The binder covers a surface of a DUF2141 domain-containing protein from Undibacterium where several strands meet the neighbouring loops, mixing hydrophobic side chains with lysines and exposed backbone. It is a 72-residue minibinder that approaches this surface with two helices and the loop after them.

Target sequence: MKSIVTLFGAVALGLSLTSGAARAGELSVEVQGLTEMKGNLLVAVFNQKGQWLKQATLNKKTEVTQKVMSVQFDNLPEGEYAVSVFHDLNGNGRLDSNPVGMPIEPYGFSNNAPSNFGPPSYDAAKITLDQAKTVISIRVN

Starting binder: DDFENIWFDMSLENGRRLLRLARESGDPRLLRLLESMHQSWREYIAANDDDDEDARALYEDLESFLRAFRRQ

This is the structural model for those sequences.
Amino acid sequence: MKSIVTLFGAVALGLSLTSGAARAGELSVEVQGLTEMKGNLLVAVFNQKGQWLKQATLNKKTEVTQKVMSVQFDNLPEGEYAVSVFHDLNGNGRLDSNPVGMPIEPYGFSNNAPSNFGPPSYDAAKITLDQAKTVISIRVN
Amino acid sequence: DDFENIWFDMSLENGRRLLRLARESGDPRLLRLLESMHQSWREYIAANDDDDEDARALYEDLESFLRAFRRQ
């Protein structure tokens, strides 16, 4: 349509006004490997590489009530994200490795990125949100 | 919120503990674990443009220890 470019330009401007940051979607984080139905599941979502595992963009804390939990985040702009999860079994808000018998609390990352005595990289944990709803699965160990 | 850095803080503390154990015991079986940890921190620092002083200090301590151990 020969005048479509001009007409679509005007329509595109109209759509841009109605859909500015409206290209946002849902992220559902399914957490597997929960073995104890107590304490809290701590889920942190990051979208700044330089703040990976230091300062989350969003986070949620929810009571663990079943072996597979889902945590949903709404209104996330399209883009790249990484997710960390932590099962705070005793509710102290810390991941203890205390040798006096405190349990080692389970954790995991998006893409099930491995962590061998050091942090996984943001690039290893990175996921892309480009749909109305994105579901990821993270196994805690 | 405080919990978003829990895993990062734990990794630093575990790294310090493992390095201390290696220094005190002299156990060469810990070398492979220390090398894996050193590589993970190298990749993290490089990939995240992170200038965390504690992470860098641990990385440098690991590098110094591994260099000295290999010379024995």

All structures and effects here are computed from predictions of the interface, and none is measured. Each mutant is made from the incumbent, the best design so far, and compared with it.

Problem. Binder W41, in the second helix, rests against target G118 and P119. Will W to F at position 41 let the binder engage the target more strongly in the prediction?

Solution. No, less strongly, and W41 stays. Phenylalanine reaches the same two residues, and binder F8 now touches target P119. The contacts do not explain the loss, though the smaller ring may cover this loop less fully.

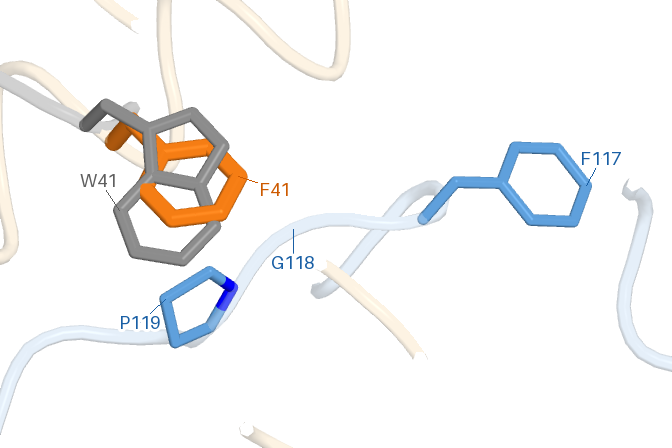
W to F at position 41 beside target F117, G118 and P119, with the old side chain gray, the new one orange and target residues blue. Throughout, dashed lines are the polar contacts of just the one model drawn; the text counts only contacts that most of the models share.

Problem. Binder Y44 packs against target W52 and P119 and hydrogen bonds to the W52 backbone. With Y to A at position 44, is the mutant predicted to bind less well than the incumbent?

Solution. Yes, far less well, and it is dropped. The model cannot place the binder with confidence, so its contacts are unknown. A methyl group presumably replaces neither the ring's packing nor its hydrogen bond.

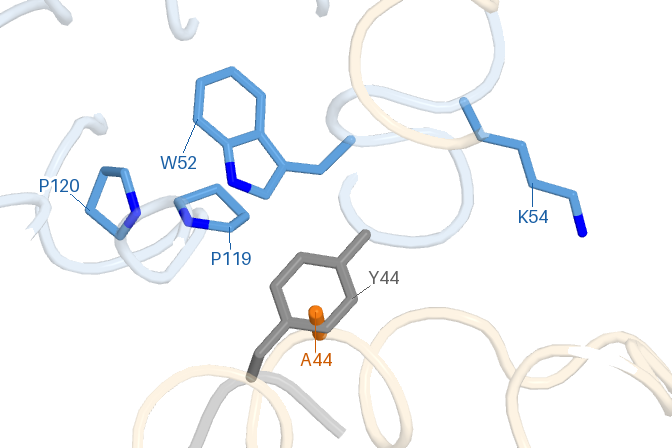
Y to A at position 44, with target W52, K54, P119 and P120.

Problem. Binder N14, in the first helix, hydrogen bonds to target S97. Determine whether predicted binding rises after N to F at position 14.

Solution. Yes, it rises, and this mutant becomes the incumbent. The ring gives up the hydrogen bond and settles against target G101, M102 and F117. Elsewhere, binder S36 gains a hydrogen bond to the target N116 backbone. Burying hydrophobic surface probably pays better here than a polar contact that competes with water.

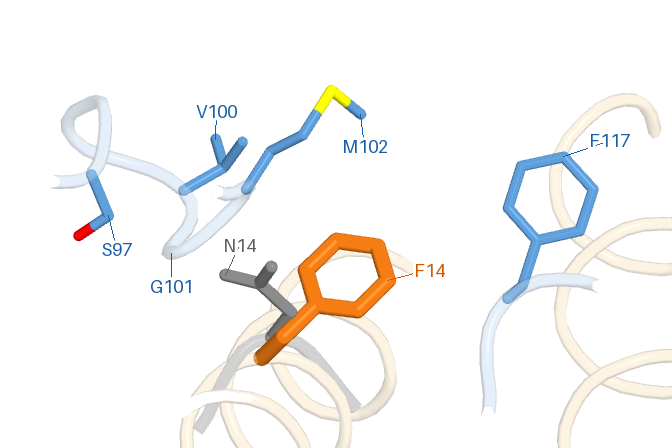
N to F at position 14, with target S97, V100, G101, M102 and F117.

Problem. Binder F8 lies against target L53 and K54, binder M10 against target L95, and binder N48 against target G50. What do F to Q at position 8, M to L at position 10 and N to E at position 48 do to predicted affinity?

Solution. They reduce it sharply, and no reliable arrangement of the complex emerges. Losing the hydrophobic ring at position 8 is a plausible cause, but the three mutations cannot be separated. None is kept.

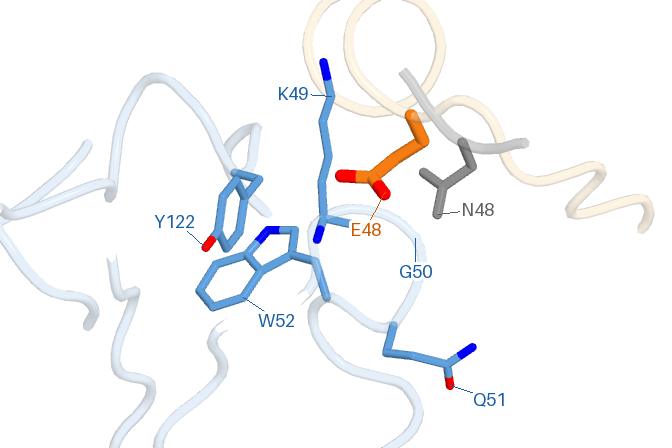
N to E at position 48, with target K49, G50, Q51, W52 and Y122.

Problem. Binder D1 has no stable target contact, F3 sits on the target's strand residues L42, V43, N59 and K60, and binder S40 touches target G118. Will D to W at position 1, F to W at position 3 and S to Q at position 40 strengthen modelled engagement?

Solution. No, they weaken it greatly, and the incumbent stands. Binder W1 finds no steady partner, W3 trades target K60 for A44, and binder Q40 hydrogen bonds to the backbone of target P114 and G118. Meanwhile, binder E4 loses target F46 and Q55, and binder W7 loses target L53. The added bulk may displace the first helix at a cost that new hydrogen bonds cannot repay.

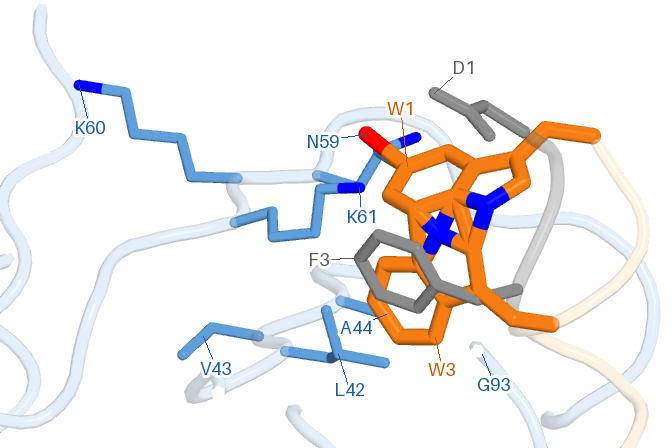
F to W at position 3 and D to W at position 1, with target L42, V43, A44, N59, K60, K61 and G93.

Problem. Binder S40 lies against target G118. Is a mutant with only S to A at position 40 expected to bind less well than the incumbent?

Solution. No, about as well, and serine is retained. Alanine keeps the contact, although binder S36 loses its hydrogen bond to target N116. Neither that bond nor the S40 hydroxyl seems essential.

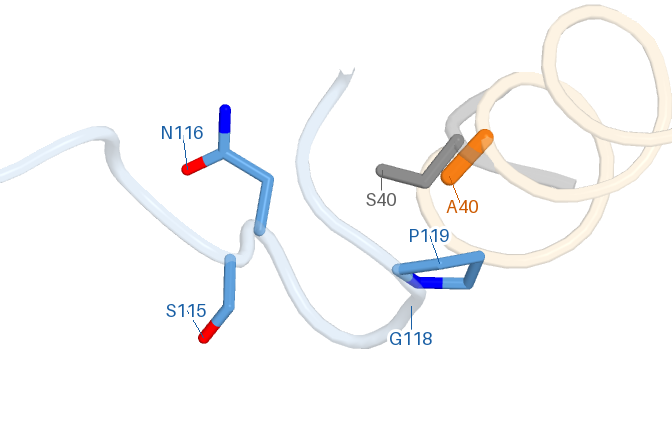
S to A at position 40, with target S115, N116, G118 and P119.

Problem. Binder L33 packs against target F117, while binder D49 only grazes target G50. Determine whether computed binding rises after L to F at position 33 and D to M at position 49.

Solution. No, it falls, and both are discarded. Binder F33 still meets target F117, binder M49 has no lasting contact, and binder E4 loses a hydrogen bond to target N59. Neither larger side chain finds a new partner, but which one is responsible is unclear.

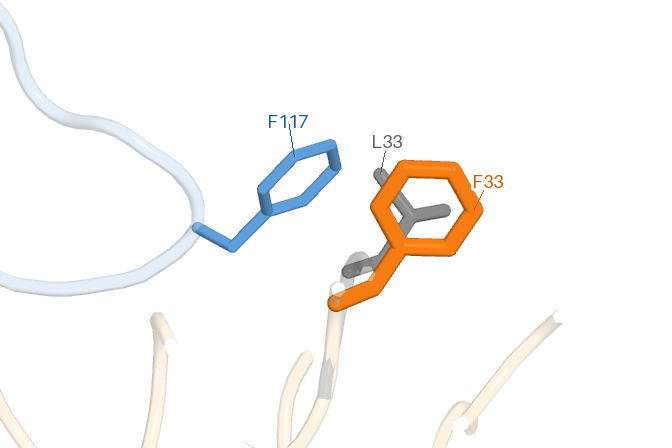
L to F at position 33, with target F117.

Problem. Binder Y44 touches target W52 and P119 and bonds to the W52 backbone. Here is a basic question: what does Y to W at position 44 do to predicted affinity?

Solution. It leaves it about the same, so tyrosine stays. Tryptophan preserves the hydrogen bond and packs against target K54 and P119. Its ring NH can donate a hydrogen bond much as the tyrosine hydroxyl does, which likely explains the tolerance.

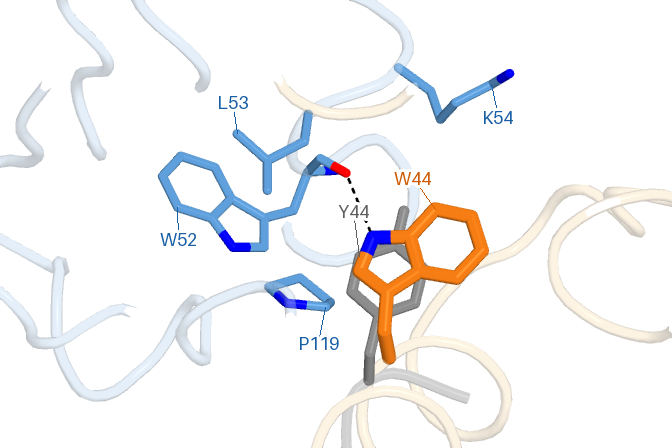
Y to W at position 44, with target W52, L53, K54 and P119.

Problem. Binder F3 covers target L42, V43, N59 and K60. Will F to H at position 3 give stronger predicted engagement?

Solution. No, weaker, and the mutant is set aside. Histidine hydrogen bonds to target N59 but leaves the other three, and binder E4 loses target F46 and Q55. A polar ring appears to be a poor substitute for hydrophobic contact with these strands.

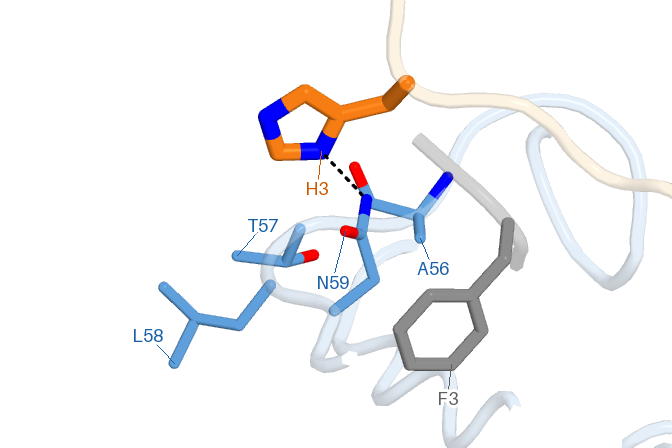
F to H at position 3, with the old binder laid onto the new pose and target A56, T57, L58 and N59 drawn.

Problem. Binder I6 contacts target F86, R94 and L95, and binder F8 contacts target L53 and K54. With I to H at position 6 and F to L at position 8, does the modelled mutant bind less well than the incumbent?

Solution. Yes, much less well, so neither is kept. Binder H6 gains a hydrogen bond to the target G93 backbone but loses L95, while binder L8 retains only target L53. The salt bridge from binder D52 to target K54 goes, although binder D51 forms one instead. Reduced hydrophobic packing at either position could be the cause.

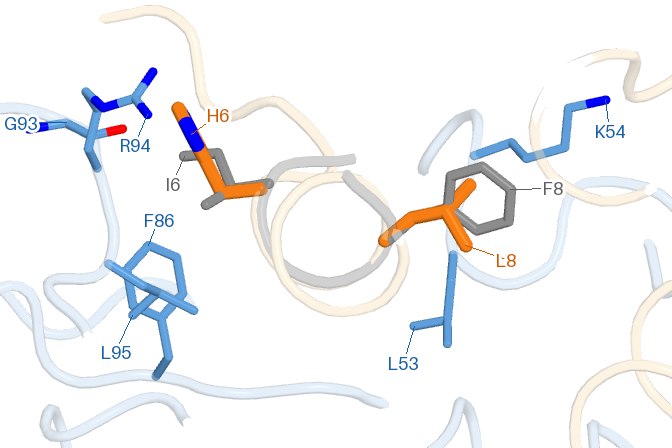
I to H at position 6 and F to L at position 8, with target L53, K54, F86, G93, R94 and L95.

Problem. Binder F8 packs against target L53 and K54, binder L21 makes no consistent contact, and binder D50 brushes target Q51. Determine whether predicted binding rises after F to K at position 8, L to Y at position 21 and D to N at position 50.

Solution. No, it falls, and the incumbent holds. Binder K8 keeps both neighbours, Y21 and N50 have no steady partners, and binder D52 loses its salt bridge to target K54. Adding a positive charge and removing a negative one near that lysine is plausibly unfavorable.

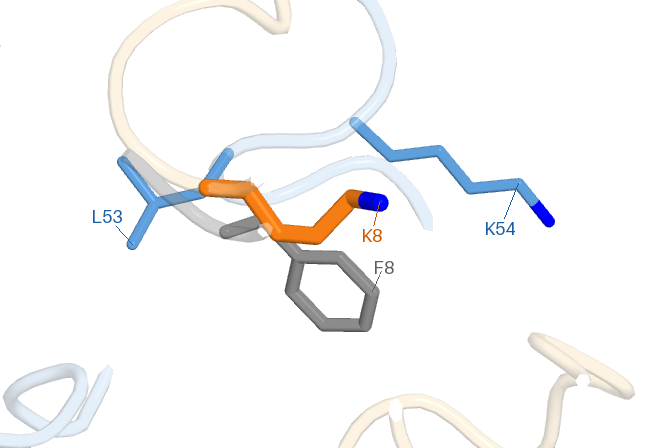
F to K at position 8, with target L53 and K54.

Problem. Binder F14 sits against target G101, M102 and F117. What does F to L at position 14 do to computed affinity?

Solution. It leaves it essentially unchanged, and phenylalanine remains. Leucine touches the same three residues, suggesting that this patch needs a hydrophobic side chain but not necessarily an aromatic one.

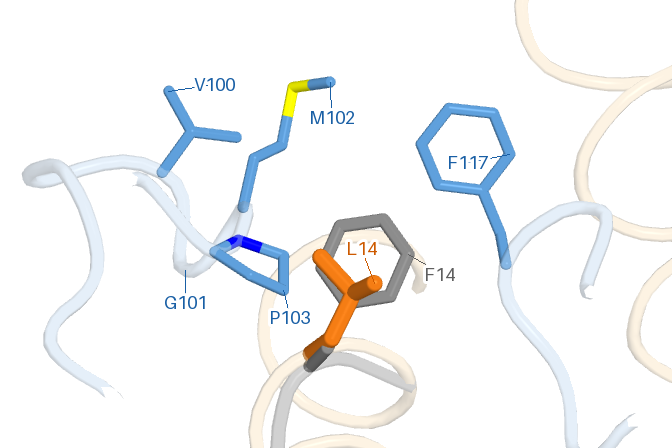
F to L at position 14, with target V100, G101, M102, P103 and F117.

Problem. Binder L33 touches target F117, and binder N48 touches target G50. Will L to I at position 33 and N to T at position 48 let the binder engage more strongly in the model?

Solution. Yes, more strongly, and both pass into the new incumbent. Each keeps its old partner, so the contacts do not account for the gain. The branched side chains may fit more snugly, but neither can be credited alone.

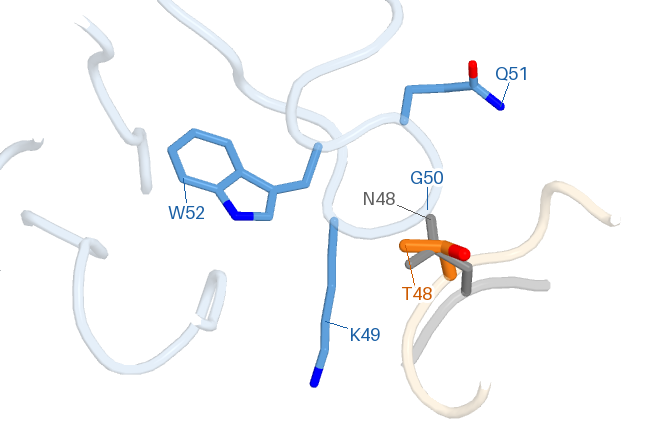
N to T at position 48, with target K49, G50, Q51 and W52.

Problem. Binder Y44 still bonds to the target W52 backbone and packs against W52 and P119. Is the mutant with Y to M at position 44 predicted to bind less well than the incumbent?

Solution. Yes, far less well, and tyrosine stays. Methionine keeps both packing partners but loses the hydrogen bond, and binder E4 loses its bond to target N59. Alongside alanine and tryptophan, this suggests that position 44 needs a large ring bearing a hydrogen bond donor.

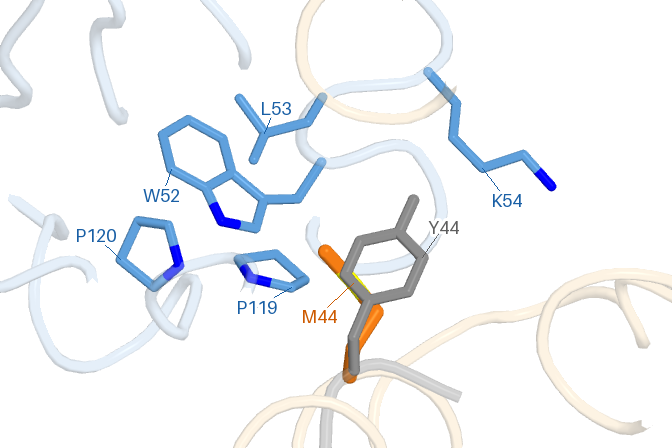
Y to M at position 44, with target W52, L53, K54, P119 and P120.

Problem. Binder F3 rests on target L42, V43, N59 and K60, binder N5 on target K54, and binder M10 on target L95. Determine whether modelled binding rises after F to I at position 3, N to S at position 5 and M to A at position 10.

Solution. Yes, it rises, and all three are carried forward. Binder I3 keeps target L42 and N59, binder S5 only skims target L53 and K54, and binder A10 still meets target L95. Binder S40 gains a hydrogen bond to the target N116 backbone, while binder D51 gains one to target Q51 and a salt bridge to K54. Smaller side chains may let the binder seat better, though their separate effects are unknown.

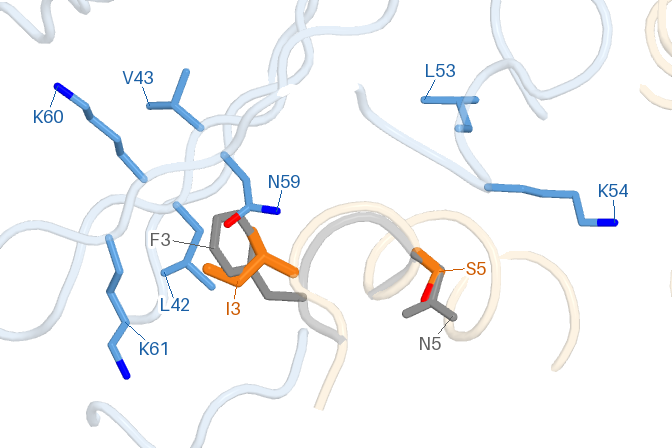
F to I at position 3 and N to S at position 5, with target L42, V43, L53, K54, N59, K60 and K61.

Problem. Binder E4 packs against target F46, Q55 and A56 and hydrogen bonds to N59. Binder R17 skims the target loop from N98 to G101, and binder D52 forms a salt bridge with target K54. What do E to D at position 4, R to T at position 17 and D to E at position 52 do to expected affinity?

Solution. They reduce it, and none is adopted. Binder D4 adds a hydrogen bond to the target A56 backbone but no longer reaches F46. Binder T17 packs against target G101, and binder E52 keeps the salt bridge, but binder D51 loses its bonds to target Q51 and K54. Both acidic mutations preserve charge, so side-chain length may matter, although T17 could also contribute.

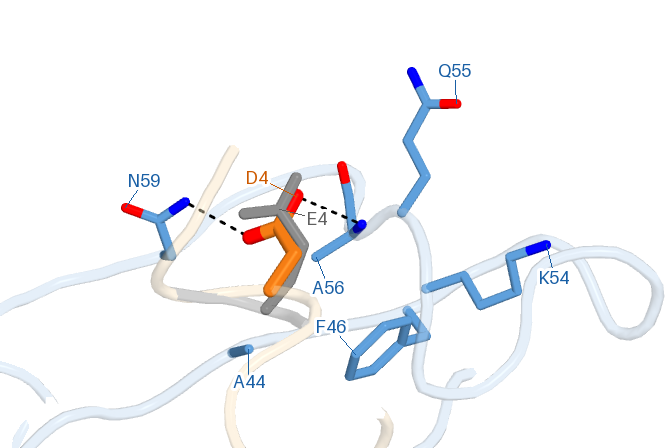
E to D at position 4, with target A44, F46, K54, Q55, A56 and N59.

Problem. Binder W7 nestles among target L53, L95, Y107, F109, G118, P119 and P120. Binder R16 has no regular contact, and binder D52 pairs with target K54. Will W to L at position 7, R to W at position 16 and D to N at position 52 strengthen predicted engagement?

Solution. No, they weaken it, and the incumbent stays. Binder L7 keeps target L95, Y107 and F109 and gains F86, but loses L53 and the stretch from G118 to P120. Binder W16 finds no stable partner, and neutral N52 forfeits the salt bridge. An underfilled pocket and the lost charge are both plausible causes.

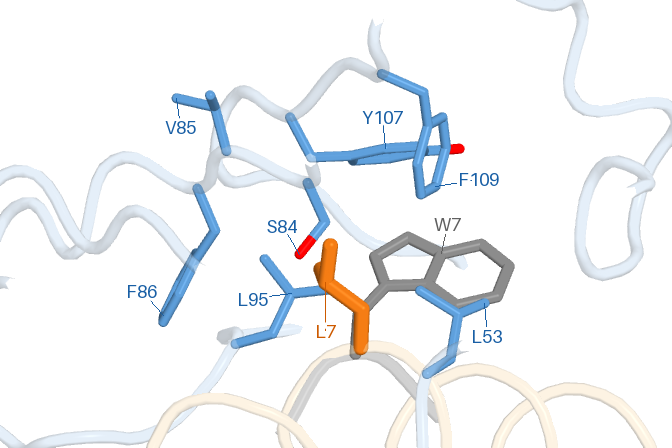
W to L at position 7, with target L53, S84, V85, F86, L95, Y107 and F109.

The best design overall is this last incumbent, carrying I3, S5, A10, F14, I33 and T48. It is predicted to bind far better than the starting binder, and its interface is modelled with confidence.

Final binder: DDIESIWFDASLEFGRRLLRLARESGDPRLLRILESMHQSWREYIAATDDDDEDARALYEDLESFLRAFRRQ

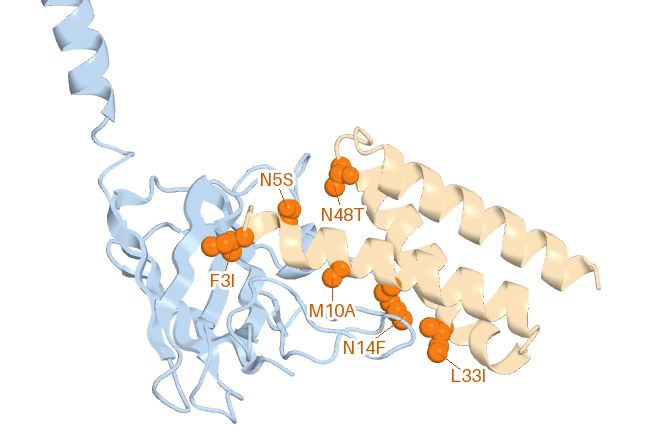
The final complex, with the target pale blue, the binder pale orange and side chains that differ from the start as orange spheres.

What does this target want from a binder? Single mutations give the clearest answers. The predictions favor an aromatic hydrogen bond donor, Y or W, at binder position 44, facing the target W52 backbone. They favor a hydrophobic F or L at position 14, against target M102 and F117, and W over F at position 41, against target P119. At position 40, small S and A serve about equally.

The evidence elsewhere comes mostly from combined mutations and is less certain. The favored design keeps binder W7 in the pocket lined by target L95, Y107 and F109, flanked by hydrophobic I6 and F8. It places binder I3 on target L42, binder E4 between target F46 and N59, and binder I33 on target F117. Its small S5 and A10 lie along the first helix, its T48 meets target G50, and its acidic D51 and D52 pair with target K54.

The predictions argue against A or M at position 44 and histidine at position 3. More tentatively, they discourage added bulk at positions 3 and 40, a smaller side chain at position 7, and loss of negative charge near target K54. They also suggest that a new hydrogen bond is a poor bargain on this surface when it costs hydrophobic packing.